# An antibody Fv against an XRE family regulator

The target is an XRE family transcriptional regulator, possibly just one domain of it. The site lies mainly on its N-terminal helix and the following loop, with neighbouring helices and loops around the edge.

Target sequence: MNIIGKNIRQLRQKNGWSQGEVAKRLNISIPAFSKIETGITDINISRLAQIANLFEVSTMDIISKEGENPQSLNFEEINSLKDKLSQREEEIIKLQKKVIDLYEEIREK

Starting antibody Fv: VH: EVQLVQSGAEVKKPGSSVKVSCKASGYDFTDYNIHWVRQAPGQGLEWIGYIDPLDGDTKYAQKFQGRVTLTSDKSTSTAYMELSSLRSEDTAVYYCARPGGPSGAFGVWGQGTTVTVSS VL: DIQMTQSPSSLSASVGDRVTITCRASEHISKWLSWYQQKPGKVPKLLIYNANKLQEGVPSRFSGSGSGTDFTLTISSLQPEDVATYYCQHYYNFPETFGQGTRLEIK

Folding the sequences together gives this model.
């Protein structure tokens, strides 16, 4: 059983679309899309990204081996947390530099 | 017209099994899962599970795991629910339902099949 | 498993009243929530999908709102034909559980 194809099929049904409706939105034939769902056709990275964008999920949600449904966290929420983490790391580095500078100041006196 | 038509009412004894059918029409049967939901008298709706008619894949709610078997027949566009080891608490109306038209919500329901388990 | 809790369990209201029914998910379910109406002796009928989208053929006095864990069904002006039990359901993952129901009656 193909996990990627099954995940795409579950996402399609969650959005209420027939295979024909998805094929039309992806600008491919219905048989071509059906083969993607059944796992007969491997999909390249470009097609995977197109499908992820259509369903408004991450590519990780489509390739996940553990889930039959997409994860609860959305792409925007994850990116926000990553940005906050990066900001905190920069703040830590700045504070560490200040501590080093203050230490050096004490030693020269 | 998309329709789900279920088999008729059943009266069963405790310990036996029941098999309810759900015949789909008006769409490509393998496009969508068939879900099963039950409702005991005076009670709420309870999700039992689904079957994917394309490959026979199933998912069951924990409560029914081991007692329910969902199957389907592509050639007749019919899904089946079999519930074994029946008890009086299994007395309920059993529905099949399909997602879509629109979203993953259940837009299409069967008419329901009353199953009565009496000692 | 995600539990869906509806409030209140029952309520009575007068024709013309604004009615609000709430549904709370035990986990984040995004917008993947539906509302159903079930009149006595009838099969459930889909009212709202994707939390806030009105199903075709459903009167505009029905509306839905919410995302994440807290959701609301609103009837802006209650009509006699709205006597029913209302259910929420999530379809975020499996099992696709229902709320316990809210029975709505006219005073």
């Amino acid at each position: 059983m193909n996990i990627i194809g099954k995940n795409i099929r579950q996402l399609r049904q969650k959005n209420g679309w027939s295979q024909g409706e998805v094929a039309k939105r992806l600008n491919i034939s219905i048989p071509a899309f059906s083969k993607i769902e059944t796992g007969i056709t491997d999909i390249n990275i470009s097609r995977l990204a197109q499908i992820a964008n259509l369903f408004e999920v991450s590519t990780m949600d489509i390739i996940s081996k553990e889930g039959e449904n997409p994860q609860s966290l959305n792409f925007e929420e994850i990116n926000s947390l990553k940005d906050k983490l990066s900001q905190r790391e920069e703040e830590i580095i700045k504070l560490q530099k200040k501590v080093i500078d203050l230490y050096e100041e004490i030693r020269e006196k | 017209e998309v329709q789900l038509v279920q088999s008729g009412a059943e009266v069963k004894k405790p310990g036996s099994s029941v098999k309810v059918s759900c015949k789909a029409s008006g769409y490509d049967f393998t496009d969508y899962n068939i879900h099963w939901v039950r409702q005991a008298p005076g009670q709420g709706l309870e999700w039992i599970g689904y079957i994917d008619p394309l490959d026979g894949d199933t998912k069951y709610a924990q409560k029914f795991q081991g007692r329910v078997t969902l199957t389907s027949d592509k050639s007749t566009s019919t899904a089946y629910m079999e519930l074994s080891s029946l008890r009086s608490e299994d007395t309920a109306v059993y529905y099949c339902a399909r997602p879509g038209g629109p979203s993953g919500a259940f837009g299409v329901w069967g008419q329901g099949t009353t199953v009565t388990v009496s000692s | 498993d995600i539990q869906m809790t509806q409030s209140p369990s029952s309520l009575s209201a007068s024709v013309g009243d604004r009615v609000t029914i709430t549904c709370r998910a035990s986990e984040h379910i995004s917008k993947w929530l539906s509302w159903y109406q079930q009149k006595p002796g009838k099969v459930p009928k889909l009212l709202i999908y994707n939390a806030n989208k009105l199903q075709e053929g459903v009167p505009s006095r029905f509306s839905g709102s919410g995302s994440g864990t807290d959701f609301t069904l609103t009837i802006s002006s209650l009509q006699p034909e709205d006597v029913a039990t209302y259910y929420c359901q999530h379809y975020y993952n499996f099992p696709e559980t229902f709320g316990q129901g809210t029975r709505l009656e006219i005073k």

Numbering runs sequentially along each chain. All structures and binding effects here are computed, not measured. Each mutant is compared with the working design, the best one so far.

## CDR-L3 and CDR-H1

If the binder carried light-chain Tyr92Met, would it bind more strongly?

Prediction: No, binding stays about the same. Methionine keeps the backbone hydrogen bond to target Lys14 but loses tyrosine's bond to Ser72, and heavy-chain Tyr50 loses one to target Gln10. Neither lost bond seems essential.

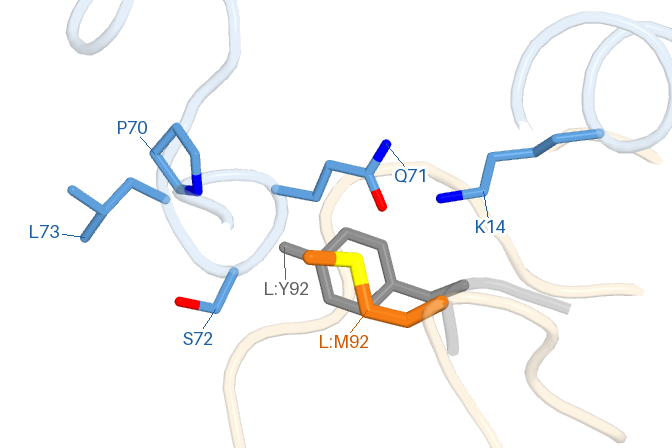
Light-chain Tyr92Met near target Lys14 and Ser72, with the old side chain gray, the new one orange and target residues blue. These views use one predicted model apiece and draw its polar contacts as dashes; only those that persist from model to model count as bonds in the text.

With heavy-chain Asp31Tyr, is binding tightened or loosened?

Prediction: Greatly loosened, with no reliable pose. Asp31 forms a salt bridge with target Arg12, hydrogen-bonds to Arg12 and the Gln19 backbone, and rests against Ser18. A bulky, neutral ring probably cannot replace that compact, charged anchor.

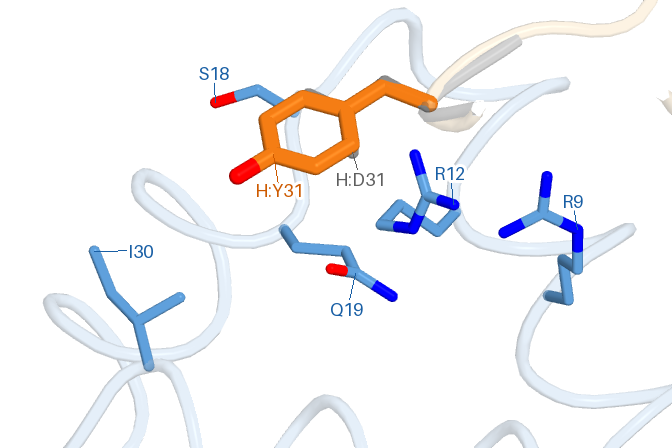
Heavy-chain Asp31Tyr, overlaid on the earlier pose, near target Arg12, Ser18 and Gln19.

## Around CDR-H2

Would heavy-chain Asp52Asn be preferred over the working design?

Prediction: No, the working design binds far better, and the mutant's placement is uncertain. Asp52 pairs with target Lys6 and Arg9. Asparagine is similar in size but neutral, which suggests that the charge matters.

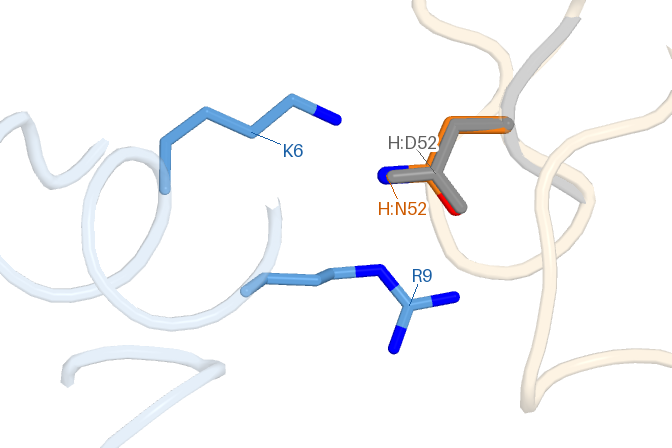
Heavy-chain Asp52Asn, overlaid on the earlier pose, beside target Lys6 and Arg9.

Would heavy-chain Ile34Met, Leu54Gly, Asp57Glu and Pro99Gly together strengthen binding?

Prediction: No, it weakens sharply, and no dependable pose emerges. In the working design, Leu54 lies against target Arg9, Asp57 pairs with Lys6, Pro99 grazes Gln13 and Ile34 makes no steady contact. The glycines might cost packing and loop rigidity, but no single swap can be blamed.

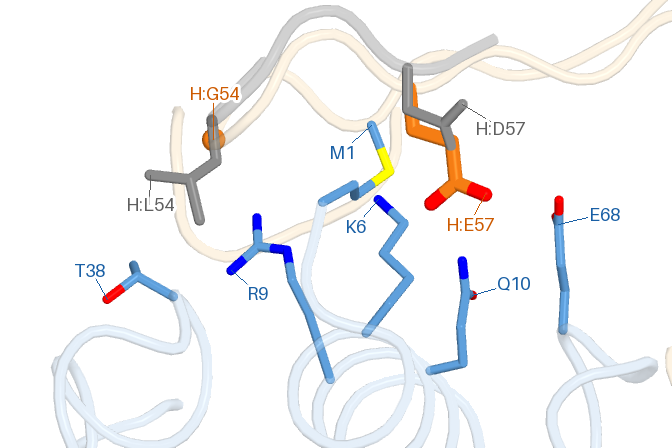
Heavy-chain Leu54Gly and Asp57Glu, overlaid on the earlier pose, near target Lys6 and Arg9.

Does heavy-chain Leu54Asp tighten or loosen binding?

Prediction: It loosens it greatly, leaving the pose in doubt. An acid near target Arg9 sounds attractive, but leucine's nonpolar packing against that arginine may be worth more. The swap also adds charge to an already acidic loop.

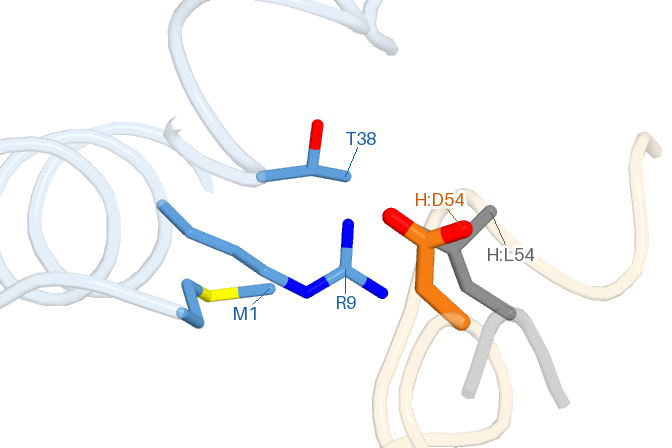
Heavy-chain Leu54Asp near target Met1, Arg9 and Thr38.

Would heavy-chain Asp55Val be preferred for engaging the target?

Prediction: No; neither design binds better. Valine trades a salt bridge with target Lys6 for packing on Met1, and heavy-chain Asp52 also loses its bridge to Lys6. Heavy-chain Asp57 still pairs with that lysine, which may be enough.

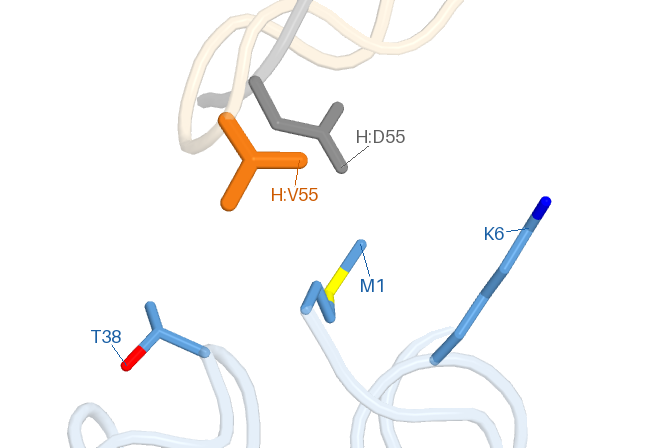
Heavy-chain Asp55Val near target Met1 and Lys6.

If the binder carried heavy-chain Asp52Val, would binding get stronger?

Prediction: No, it gets much weaker, with no trustworthy pose. Like asparagine, valine cannot form salt bridges with target Lys6 or Arg9. Polar and nonpolar replacements both fare badly, pointing again to the negative charge.

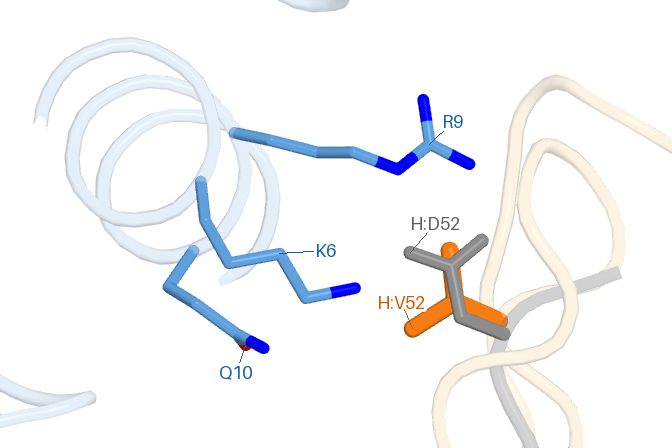
Heavy-chain Asp52Val, overlaid on the earlier pose, near target Lys6, Arg9 and Gln10.

## CDR-L3 and the heavy-chain loops

With light-chain Glu96Trp, is binding tightened or loosened?

Prediction: Seemingly neither. Neither side chain makes steady contact with the target, so the larger ring adds no evident packing. Nearby light-chain Phe94 loses contact with target Gln10 at no apparent cost.

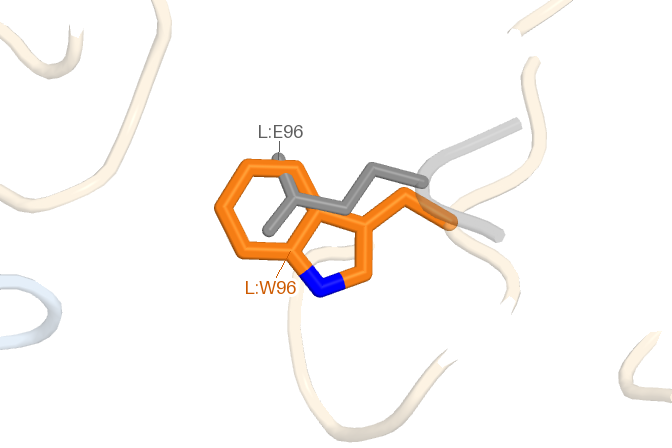
Light-chain Glu96Trp, with no target residue close enough to be drawn.

Would heavy-chain Tyr32His be preferred over the working design?

Prediction: No, the working design binds better, and the mutant has no settled pose. Tyr32 packs against target Gln13 and Trp17 and hydrogen-bonds to the Ser18 backbone. Histidine's smaller, more polar ring may cover this patch poorly.

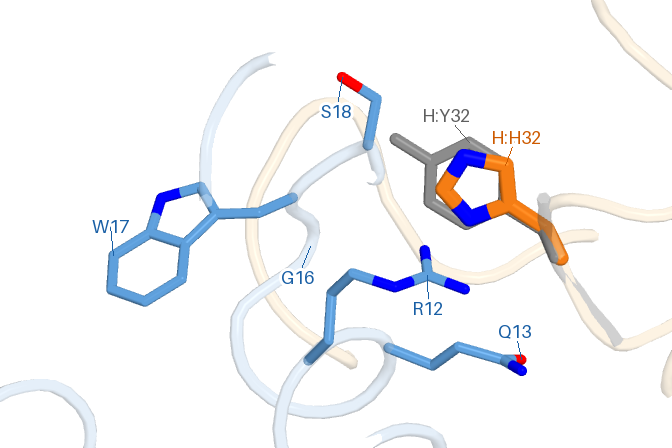
Heavy-chain Tyr32His near target Gln13, Trp17 and Ser18.

Would light-chain Tyr92Ile make binding stronger?

Prediction: No, it stays much the same. As with methionine, the backbone bond to target Lys14 survives while the bond to Ser72 goes. Light-chain Ser30 and Tyr91 gain packing on target Glu76 and Lys14, respectively, without clear benefit.

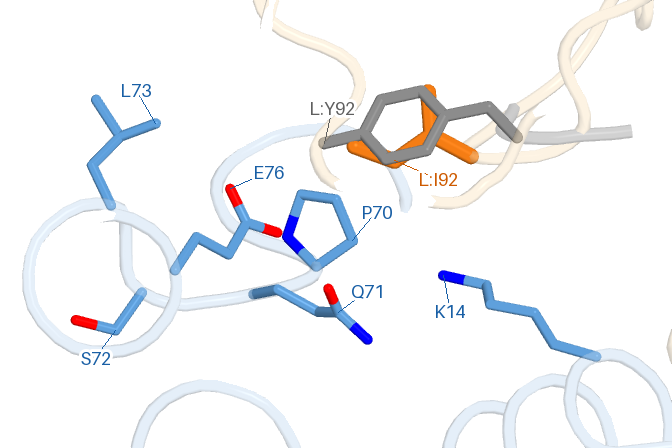
Light-chain Tyr92Ile near target Lys14, Ser72 and Glu76.

With heavy-chain Thr30Val, Asn33Thr and Pro102Phe plus light-chain Tyr91Val, is binding tightened or loosened?

Prediction: Much loosened, and the mutant cannot be placed reliably. Beforehand, Thr30 bonds through its backbone to target Arg9, and Asn33 bonds to Gln13 through both backbone and side chain. Pro102 and Tyr91 only brush target Gly16 and Lys14. Lost hydrogen bonding or crowding by phenylalanine could contribute, but the effects cannot be separated.

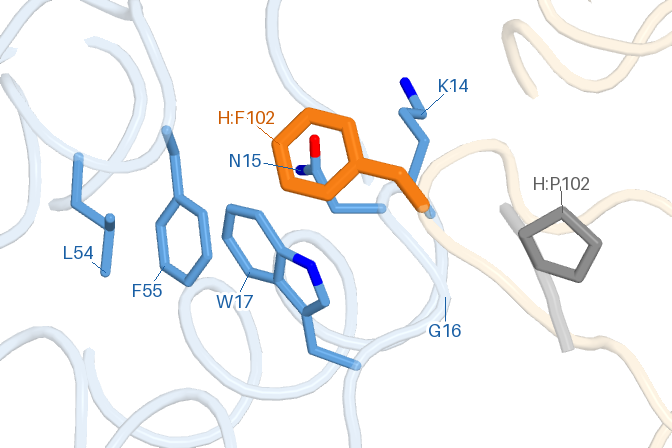
Heavy-chain Pro102Phe, overlaid on the earlier pose, near target Asn15, Gly16 and Trp17.

Would heavy-chain Asp57Glu alone be preferred?

Prediction: No; the two bind about equally. The longer acid keeps both the packing and the salt bridge with target Lys6. This swap alone is therefore unlikely to explain the earlier loss when it accompanied Ile34Met, Leu54Gly and Pro99Gly.

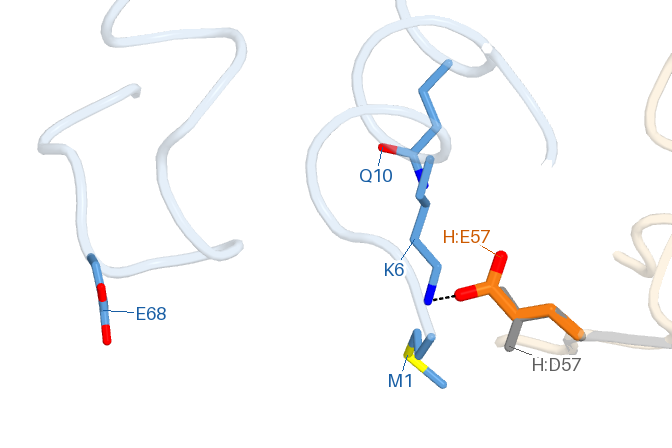
Heavy-chain Asp57Glu near target Lys6.

## CDR-H1, CDR-H3 and their neighbours

If the binder carried heavy-chain Tyr32Phe, would binding get stronger?

Prediction: Yes, it gets stronger. Removing the hydroxyl sacrifices the bond to the target's Ser18 backbone, but the ring now packs against Gly16 and Ser18 as well as Gln13 and Trp17. Together with the histidine result, this suggests that a nonpolar six-membered ring suits the patch. Tyr32Phe joins the working design.

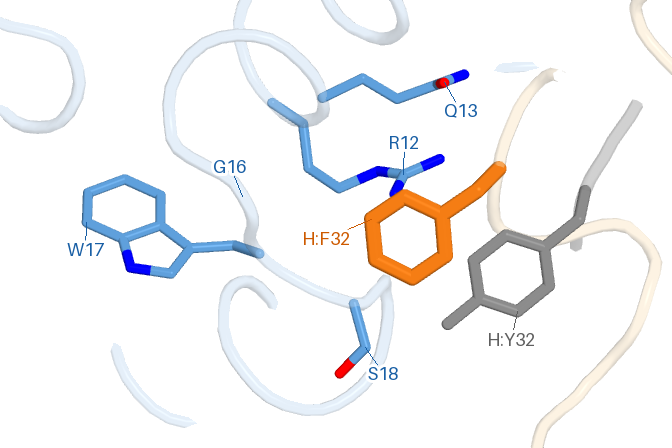
Heavy-chain Tyr32Phe near target Gln13, Gly16, Trp17 and Ser18.

With heavy-chain Pro102Gly, is binding tightened or loosened?

Prediction: Neither, by the look of it. Both residues only skim target Asn15 and Gly16, so the added flexibility brings no new interaction here. The working design keeps proline.

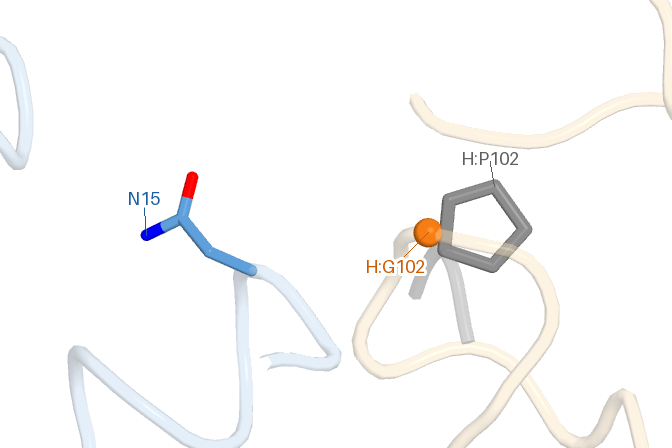
Heavy-chain Pro102Gly near target Asn15.

Would heavy-chain Asn33Tyr be preferred over the working design?

Prediction: Yes, it binds better. Tyrosine gives up asparagine's side-chain bond to target Gln13, keeps the backbone bond, and extends its packing to Arg9 and Gln10. Broader coverage of the helix probably explains the gain, although heavy-chain Asp31 also gains bonds to target Arg12 and Gln13. Asn33Tyr is carried forward.

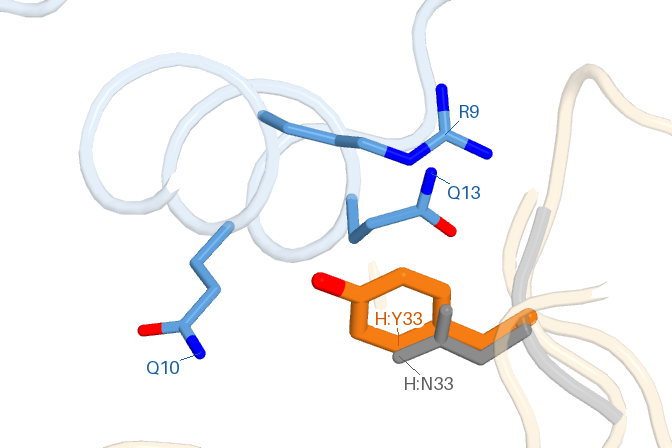
Heavy-chain Asn33Tyr beside target Arg9, Gln10 and Gln13.

Would heavy-chain Pro99Arg and Pro102Gly, with light-chain Lys31Arg and Tyr92Leu, strengthen binding?

Prediction: Yes, binding gets stronger, and all four enter the working design. Arg99 packs against target Gln13 and Lys14, where proline only grazed Gln13. Gly102 makes a backbone hydrogen bond with target Gly16, and Arg31 bonds to the backbone of target Phe55 and Glu56; neither position had steady contact just before. Leu92 keeps its backbone bond to target Lys14 and trades contacts with Gln71 for packing on Asn69.

Elsewhere, heavy-chain Tyr33 gains a hydrogen bond to target Gln10, while heavy-chain Gly104 loses one to Lys14. Arginine's reach may help, but the credit belongs to the set: Pro102Gly alone made no clear difference in an earlier design.

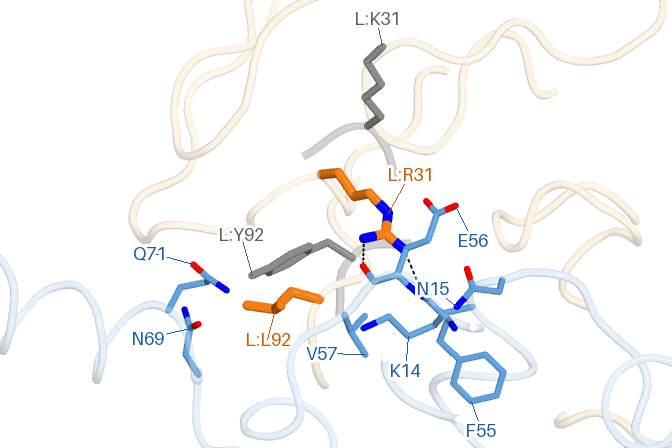
Light-chain Tyr92Leu and Lys31Arg near target Lys14, Phe55, Glu56 and Asn69.

With heavy-chain Tyr33Trp, is binding tightened or loosened?

Prediction: Greatly loosened. Tryptophan retains the packing on target Gln10 and Gln13 and the backbone bond to Gln13, but loses the hydrogen bond to Gln10. The larger ring may also fit less well, though the contacts do not fully explain so large a drop.

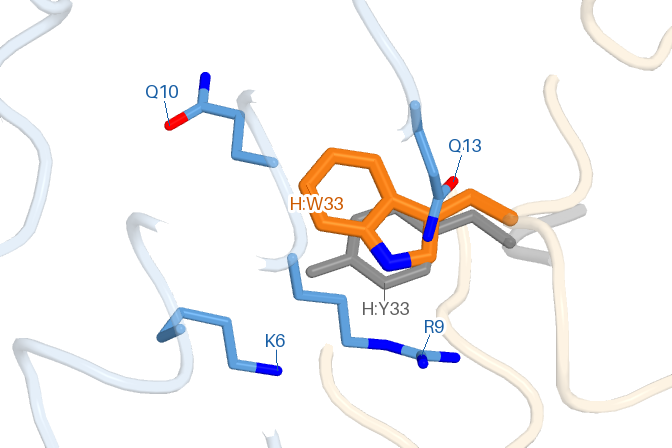
Heavy-chain Tyr33Trp near target Gln10 and Gln13.

Would heavy-chain Phe32Leu, Asp55Glu and Gly104Leu with light-chain Leu92Ile be preferred?

Prediction: No, the working design binds far better. Leu32 only brushes target Gln13 and Trp17, where phenylalanine packed. Leu104 loses glycine's light contacts, and Ile92 loses the packing on target Asn69. Glu55 gains packing on target Met1, but heavy-chain Tyr33 and Asp57 lose their bonds to target Gln10 and Lys6. The missing aromatic ring is a plausible contributor, though it is not isolated.

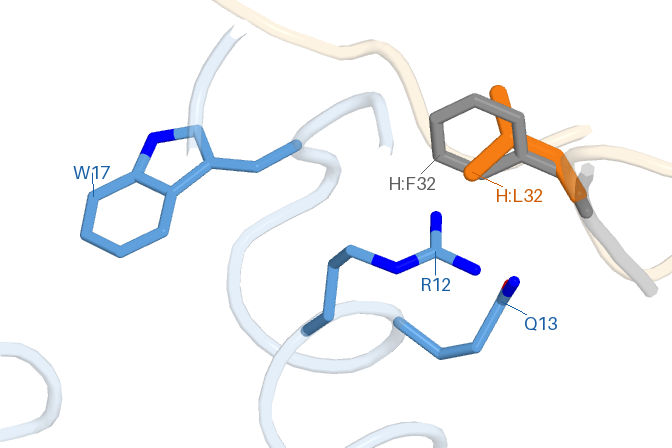
Heavy-chain Phe32Leu, with the old binder overlaid on the new pose, near target Arg12, Gln13 and Trp17.

## The whole interface

The best design carries heavy-chain Tyr32Phe, Asn33Tyr, Pro99Arg and Pro102Gly, and light-chain Lys31Arg and Tyr92Leu. It is predicted to bind far better than the starting Fv, with a confidently modelled interface.

Final sequence: VH: EVQLVQSGAEVKKPGSSVKVSCKASGYDFTDFYIHWVRQAPGQGLEWIGYIDPLDGDTKYAQKFQGRVTLTSDKSTSTAYMELSSLRSEDTAVYYCARRGGGSGAFGVWGQGTTVTVSS VL: DIQMTQSPSSLSASVGDRVTITCRASEHISRWLSWYQQKPGKVPKLLIYNANKLQEGVPSRFSGSGSGTDFTLTISSLQPEDVATYYCQHYLNFPETFGQGTRLEIK

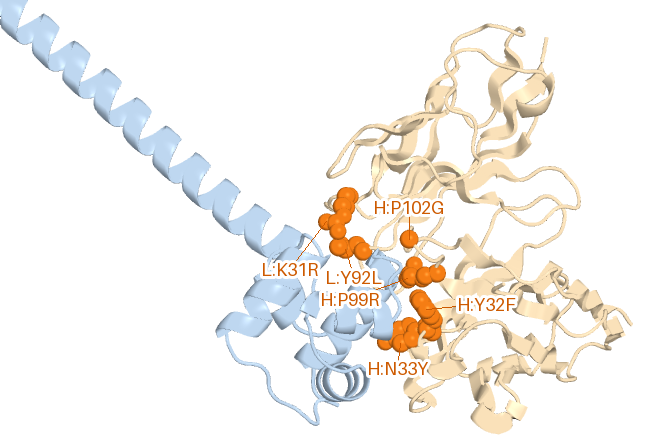
The final complex, with the target pale blue, the binder pale orange and the changed side chains as orange spheres.

The predictions favor acids facing the target's basic residues: heavy-chain Asp31 for Arg12, Asp52 for Arg9, and either aspartate or glutamate at 57 for Lys6. They also favor heavy-chain Leu54 against Arg9, Phe32 against Gln13, Trp17 and Ser18, and Tyr33 along Gln10 and Gln13. Heavy-chain Arg99 and Gly102 with light-chain Arg31 and Leu92 are supported as a group. Light-chain 92 reaches target Lys14 through its backbone and accepts several side chains, while heavy-chain 55 and light-chain 96 each tolerate the single swap tried.

On the heavy chain, the predictions argue against tyrosine at 31, a neutral residue at 52, aspartate at 54, histidine at 32 and tryptophan at 33.